A helical minibinder against a nuclear transport factor 2 family protein

The surface this binder covers is a patch of beta strands and neighbouring loops on a nuclear transport factor 2 family protein from Actinomycetes. It offers long charged side chains, a loop bearing a phenylalanine, and backbone groups within reach of hydrogen bonds. The binder is a helical protein of 77 residues. All structures and changes in binding described here are computed from modelled interfaces, not measured.

Target sequence: MPTATELAQGWVDAANNSDRAAFRALFAPDAVVIDTGRKFEGIDNIERWSDREFIGANMRIEIERIDTKSDGATLHSKVHSDGFNGRAKVEFTVQDGLIHRVHI

Starting binder sequence: DDEFWEELFRLYEEAMEAIAEAGSDPERAVRLFKRIYRRVGDEEIKRELFDFFFYNVRLFYGASKAEARRLLREVKN

Folding the sequences together gives this model.
Amino acid sequence: MPTATELAQGWVDAANNSDRAAFRALFAPDAVVIDTGRKFEGIDNIERWSDREFIGANMRIEIERIDTKSDGATLHSKVHSDGFNGRAKVEFTVQDGLIHRVHI
Amino acid sequence: DDEFWEELFRLYEEAMEAIAEAGSDPERAVRLFKRIYRRVGDEEIKRELFDFFFYNVRLFYGASKAEARRLLREVKN
């Protein structure tokens, strides 16, 4: 089973490789992404968000630090994309080797 | 360092609160953001905060780059 650190790395790798299938595989089916107060519930909504604002926006992520705890990880990064450019902090909640919550 | 990240992300939250409070009125969002922006002394934080707000104004209000640039013109006055 992937660890929280491996799932956070997977998030980064999926973006940097524009790998939609790898991105989808990270999530529990009922996972949620909360992006600066906007909530995207379930894998289909998460994929639509990603196609607009994450993978679809050509997101590139440089890891500065990943802090790990028993049920999650926090990714500190610099990002570049067709949309947002700057520093981003992403909090992952992980259970049974899948991401259940992402808070941006 | 951690203090830089904490201040930046607190300011990001304040910028999003300004958009939320403004509702469908982007000029009000800009006025509220200007209050936040003028309090920031660190130039790197100001640049990143401005870019964050610029992006979210475009996203939330469906504004083009030119429209967002016009809306935000007064922020740096």
């Amino acid at each position: 089973m992937p660890t929280a650190t491996e799932l956070a790395q997977g998030w980064v790798d999926a973006a940097n490789n524009s790998d939609r299938a790898a991105f989808r595989a990270l999530f529990a089916p009922d996972a949620v992404v909360i992006d600066t107060g906007r909530k995207f519930e379930g894998i289909d909504n998460i994929e639509r968000w990603s196609d607009r604002e994450f993978i679809g926006a050509n997101m590139r992520i440089e890891i500065e630090r990943i802090d790990t705890k028993s049920d999650g990880a926090t990714l500190h990064s610099k990002v570049h994309s067709d949309g947002f450019n700057g520093r981003a902090k992403v909090e992952f909640t992980v259970q049974d080797g899948l991401i259940h919550r992402v808070h941006i | 360092d951690d203090e830089f990240w904490e201040e930046l992300f607190r300011l990001y939250e304040e910028a999003m609160e300004a958009i939320a409070e403004a509702g469908s009125d982007p000029e009000r969002a800009v006025r509220l953001f200007k209050r936040i922006y003028r309090r920031v002394g660190d130039e790197e934080i100001k640049r990143e905060l401005f870019d964050f707000f610029f992006y979210n104004v475009r996203l939330f209000y469906g504004a083009s780059k030119a429209e967002a640039r016009r809306l935000l013109r007064e922020v740096k006055n």

In the starting model, binder helices 1 and 3 meet around the target's Arg87. Phe4, Trp5, Leu8 and Tyr12 approach it from helix 1, while Glu44 and Glu48 form salt bridges to it from helix 3. Further along helix 3, Phe52 and Tyr55 lie against the target loop containing Phe84. Each variant is made from, and compared with, the best design so far, called the working design.

We begin with F9M, which brings a large predicted gain in binding. On binder helix 1, Phe9 rests against the target's Ala88 and Lys89. Met9 keeps only the contact with Lys89, but the binder's Trp5, one turn away, now reaches both residues. A flexible side chain in place of a rigid ring may leave the tryptophan room to settle against the strand. This variant becomes the working design.

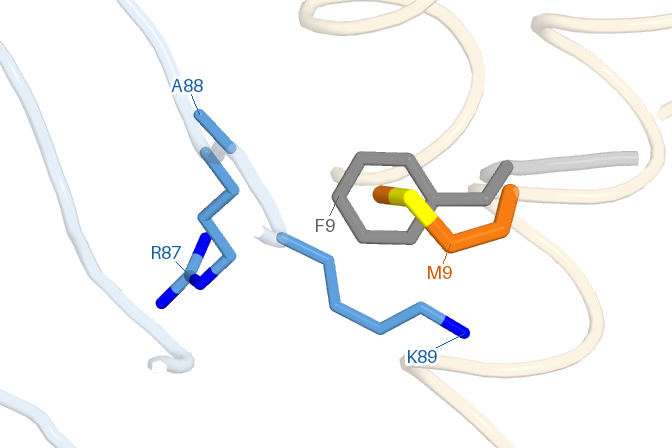
F9M is shown beside target Arg87, Ala88 and Lys89, with the old side chain in gray, the new one in orange and the target's residues in blue. These views use one predicted model apiece and draw its polar contacts as dashes; a bond that most other predictions lack is treated as absent in the text.

W5V gives a large predicted loss. The binder's Trp5 donates a hydrogen bond to target Glu64 and spreads across target His76, Ser77, Arg87, Ala88 and Lys89. With valine there, the binder cannot be placed reliably on the target. A short, branched side chain presumably cannot span this surface, and it has no hydrogen bond donor. Trp5 stays.

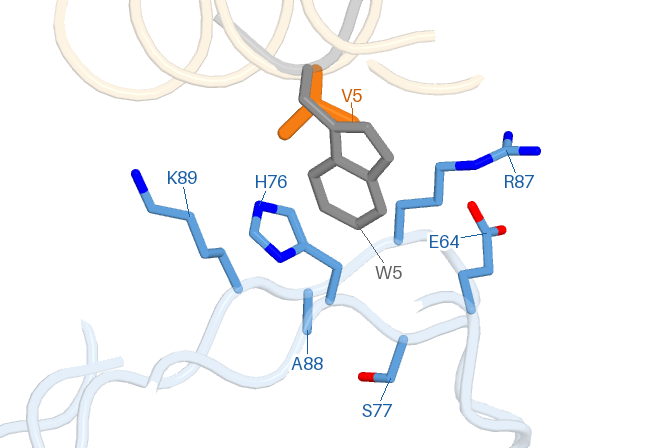
W5V is overlaid on the earlier design's pose, among target Glu64, His76, Ser77 and Arg87 to Lys89.

The pair E43P/R70E leaves predicted binding essentially unchanged. Binder positions 43, in helix 3, and 70, in helix 4, make no lasting contact with the target before or after. Proline can disrupt a helix and a charge reversal is a drastic change, so their tolerance here probably reflects where they sit. Neither is carried forward.

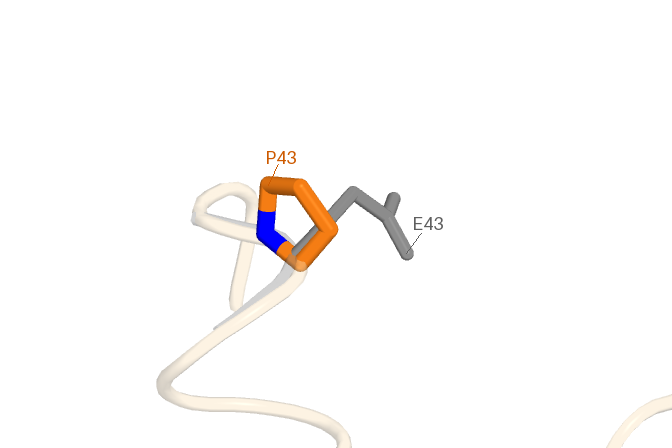
E43P is shown with no target residue near enough to be drawn.

With L8F/E44D, the predicted loss is large. The binder's Leu8 lies against target Arg87, and its Glu44 pairs with that arginine's charge; the variant has no dependable bound arrangement. Phenylalanine might crowd the arginine, or the shorter aspartate might fail to reach it, but the two effects cannot be separated. The working design keeps both original residues.

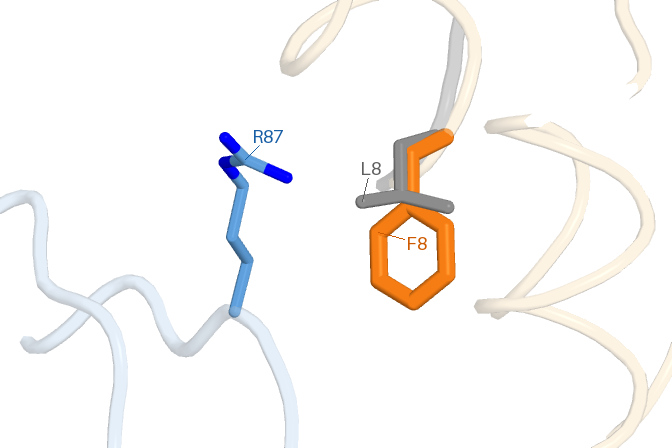
L8F is overlaid on the earlier design's pose, next to target Arg87.

F52E, in binder helix 3, produces a large predicted loss. Phe52 sits against the target's Phe84, and with glutamate in its place the model finds no convincing fit. The likely cost is twofold: an aromatic contact disappears, and a charge that prefers water is put beside a nonpolar ring. Phe52 is retained.

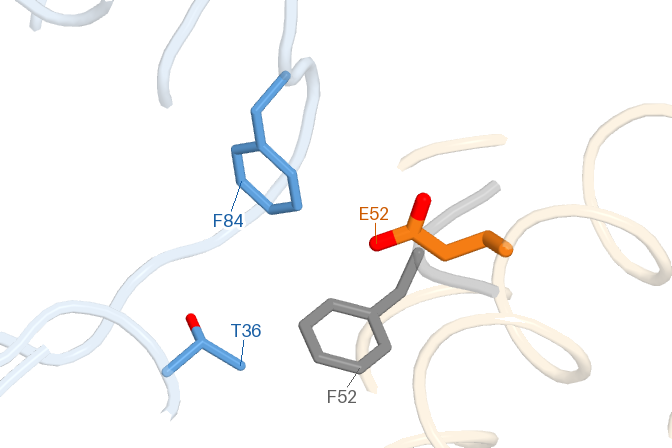
F52E is shown with target Thr36 and Phe84.

For E48K, the result is a large predicted loss. The binder's Glu48 lies along target Arg87, forms a salt bridge with its side chain and accepts a hydrogen bond from its backbone. With Lys48, the binder adopts a different pose, in which the lysine pairs with target Glu41. Repulsion from Arg87 plausibly drives the move, and a new salt bridge need not repay what a move gives up. The substitution is dropped.

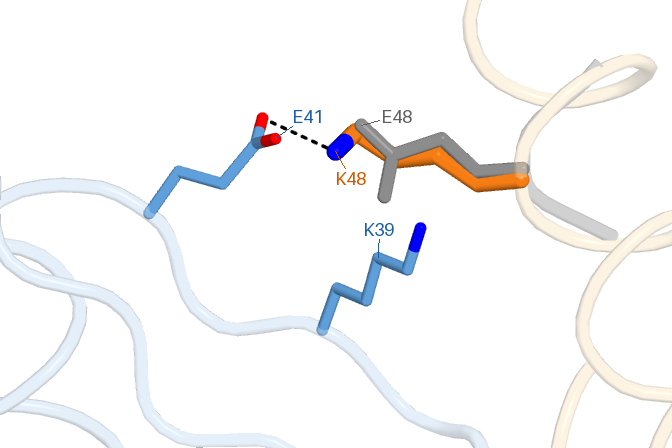
E48K is shown near target Lys39 and Glu41, with the old binder laid onto the variant's pose.

E44L/Y55M leads to a large predicted loss. Both positions are on binder helix 3, where Glu44 forms a salt bridge with target Arg87 and Tyr55 covers target Gly83 and Phe84. Leucine removes the charge, methionine removes the flat ring, and the binder's placement becomes uncertain. Either substitution could be responsible, and neither is kept.

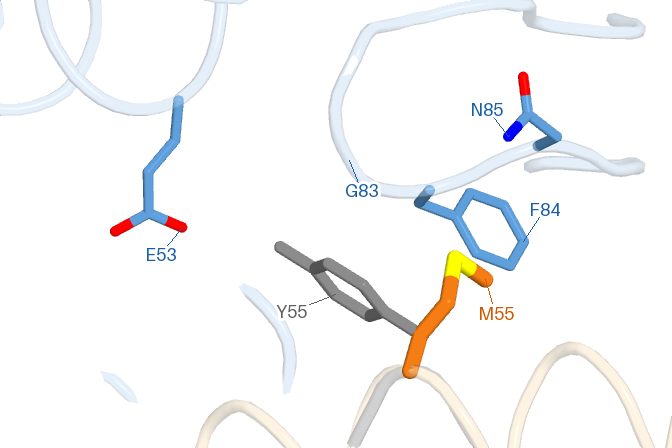
Y55M is overlaid on the earlier design's pose, with target Glu53, Gly83, Phe84 and Asn85.

Combining substitutions on the two contacting helices, F4Y/E48R incurs a large predicted loss. The binder's Phe4 and Glu48 both touch target Arg87 beforehand, and no trustworthy complex emerges afterwards. Arginine at position 48 would set positive charge against positive charge, a reading consistent with E48K, although the added hydroxyl at position 4 may also matter. The working design is unchanged.

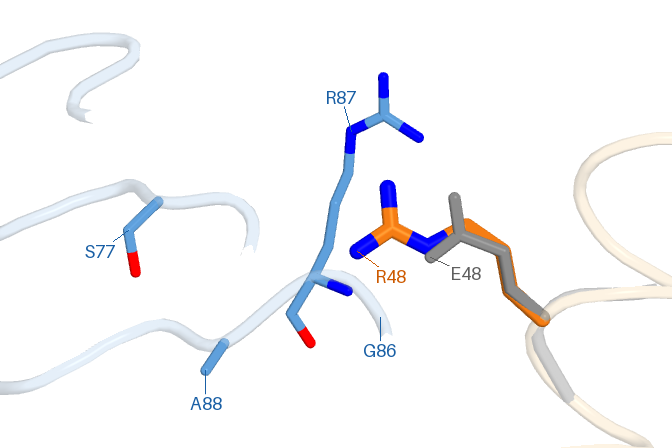
E48R is overlaid on the earlier design's pose, beside target Ser77, Gly86, Arg87 and Ala88.

Y55Q causes a large predicted loss. Once the binder's Tyr55 ring is taken away from target Gly83 and Phe84, the model no longer settles on a clear binding mode. Glycine leaves its backbone open to a flat neighbour, and glutamine is probably too narrow and polar to cover it in the same way. This single substitution shows that Tyr55 matters to the prediction by itself, and the tyrosine stays.

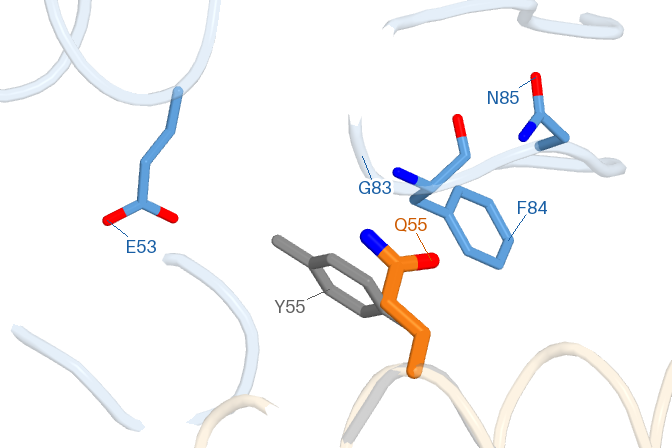
Y55Q is overlaid on the earlier design's pose, near target Glu53 and Gly83 to Asn85.

E48D/L72M yields a predicted gain. The binder's Asp48 still lies against target Arg87 and keeps the salt bridge, although this model lacks the backbone hydrogen bond, and binder Trp5 loses contact with target Ser77. Position 72, in binder helix 4, has no consistent target contact with either side chain. The shorter acid may fit better, or methionine may help the binder's fold, but the contacts do not explain the gain. Both substitutions enter the working design.

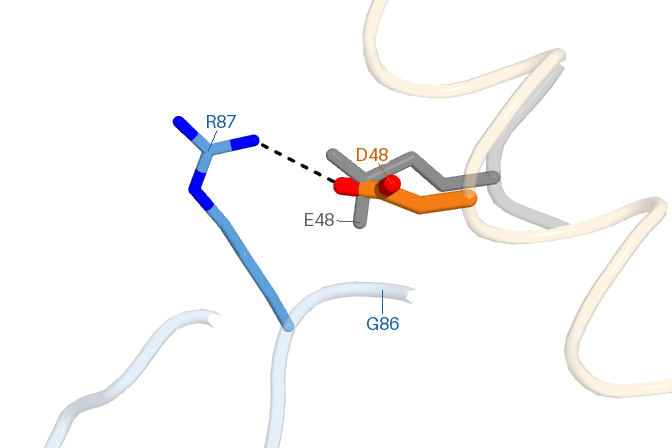
E48D is shown with target Gly86 and Arg87.

From D48S/F52L comes a predicted loss. The binder's Ser48 forms a hydrogen bond to the backbone of target Arg87 but cannot replace aspartate's salt bridge. Leu52 still meets target Phe84, as Phe52 does, and binder Glu44 gains contact along Arg87. The missing charge, the smaller nonpolar side chain or both may account for the decline, so Asp48 and Phe52 remain.

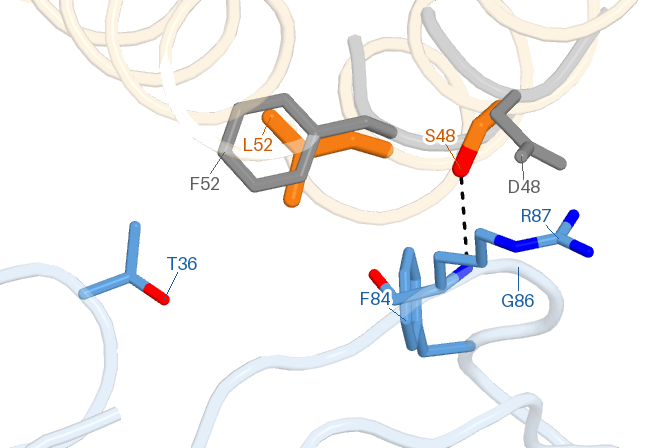
D48S/F52L is shown with target Thr36, Phe84, Gly86 and Arg87.

L59N registers a predicted loss. Near the end of binder helix 3, Leu59 leans on target Arg38, whereas Asn59 only grazes that arginine and target Glu53. Arginine has a hydrocarbon stem beneath its charged tip, which probably suits leucine better than a small polar amide. The leucine is kept.

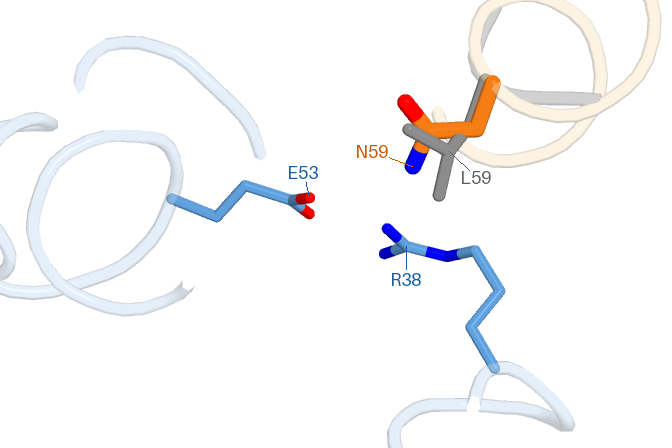
L59N is shown with target Arg38 and Glu53.

Back on helix 1, W5E results in a large predicted loss. The binder's Trp5 has its hydrogen bond to target Glu64 and a broad footprint over target His76 and Arg87 to Lys89; the glutamate variant has no well-defined position on the target. Basic residues nearby might seem to invite an acid, but glutamate gives up the ring surface and may also be repelled by Glu64. The variant is set aside.

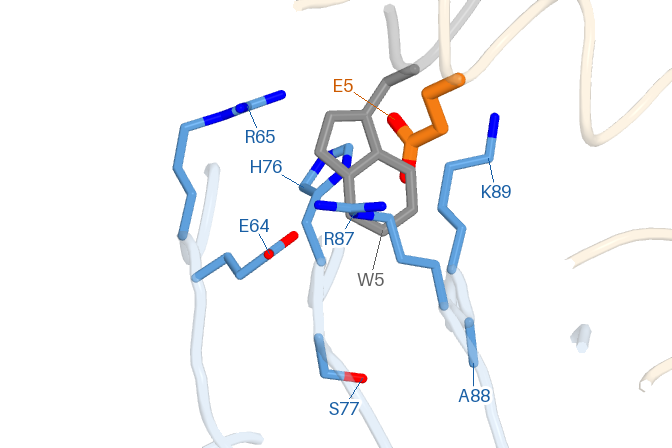
W5E is shown among target Glu64, Arg65, His76, Ser77 and Arg87 to Lys89.

D51N delivers a predicted gain. On binder helix 3, Asp51 merely brushes target Phe84 and Asn85, while Asn51 makes a hydrogen bond to the backbone of Asn85. The two side chains are similar in size, but the amide can donate a hydrogen bond, which may be what this loop needs. Elsewhere, binder Trp5 regains target Ser77 and binder Asp48 meets target Gly86, suggesting a closer overall fit. Asn51 joins the working design.

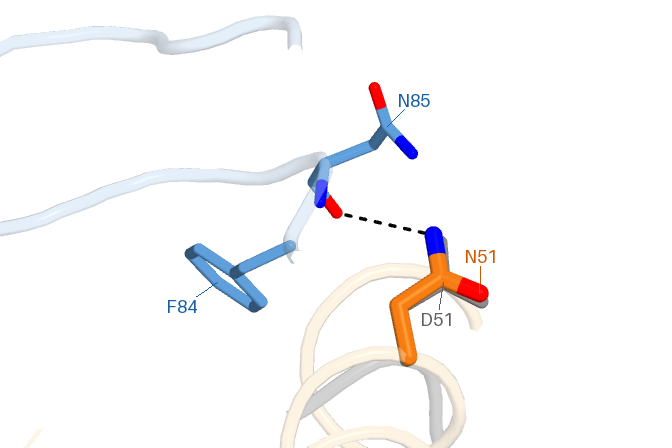
D51N is shown with target Phe84 and Asn85.

D2H makes no appreciable difference to predicted binding. At the start of binder helix 1, Asp2 forms a salt bridge with target Arg65, and His2 has no persistent contact to replace it. An ion pair at a chain end may be worth little, since water competes for both charges. The working design retains Asp2.

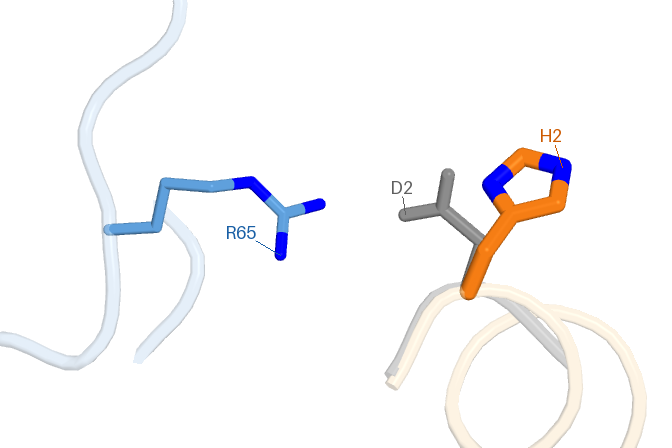
D2H is shown with target Arg65.

W5F shows a large predicted loss. The binder's Phe5 still touches target His76, Arg87, Ala88 and Lys89, but it loses tryptophan's contacts with target Glu64 and Ser77, including the hydrogen bond to Glu64. Taken with the valine and glutamate variants, this suggests that the site needs the breadth of the indole ring, its NH group or both. Trp5 is retained.

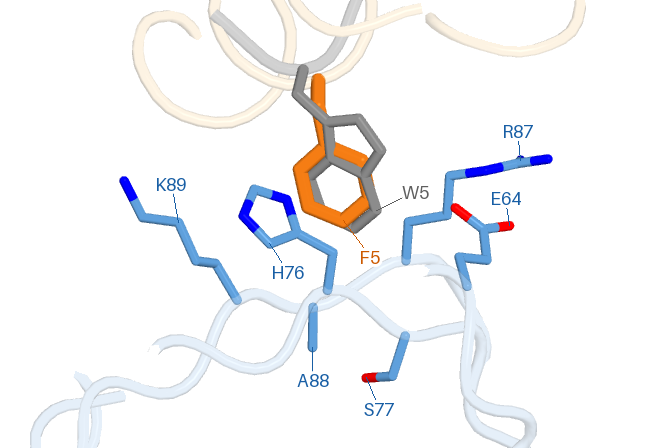
W5F is shown among target Glu64, His76, Ser77 and Arg87 to Lys89.

The best design overall carries F9M/E48D/D51N/L72M. It represents a large predicted gain over the starting binder, and its interface is modelled with confidence.

Final binder sequence: DDEFWEELMRLYEEAMEAIAEAGSDPERAVRLFKRIYRRVGDEEIKRDLFNFFFYNVRLFYGASKAEARRLMREVKN

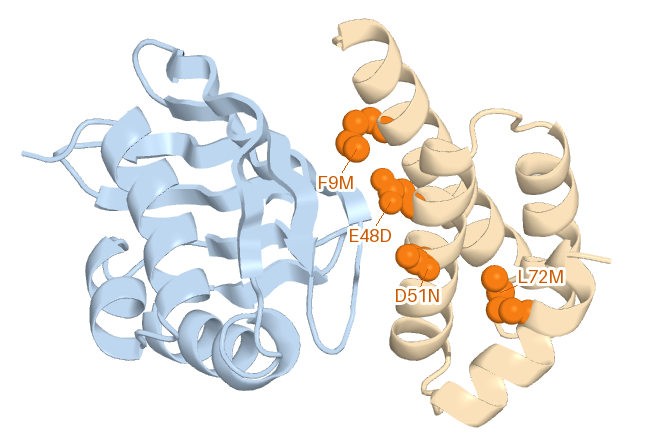
The whole final complex is shown with the target in pale blue, the binder in pale orange and the side chains that differ from the start as orange spheres.

The predictions favor a binder that surrounds target Arg87 and covers the surface on either side. On binder helix 1, they favor tryptophan at position 5, spanning the strands and bonding to target Glu64, with methionine preferred to phenylalanine at position 9. The binder's Phe4, Leu8 and Tyr12 also contact Arg87, though none is tested alone. On helix 3, they favor an acid at position 48, which is aspartate in the best design. There it has both the salt bridge and the backbone hydrogen bond to Arg87, and binder Glu44 pairs with the same arginine.

Along the target loop from Gly83 to Asn85, the predictions favor asparagine at binder position 51 and aromatic rings at 52 and 55. Leucine is preferred to asparagine at 59, although in the final model it is the binder's neighbouring Phe60 that meets target Arg38. Binder positions 2, 43 and 70 appear tolerant of the substitutions tried. The changes to avoid, on these predictions, are a smaller side chain at position 5, a positive charge at 48, and a charged or polar chain in place of the ring at 52 or 55.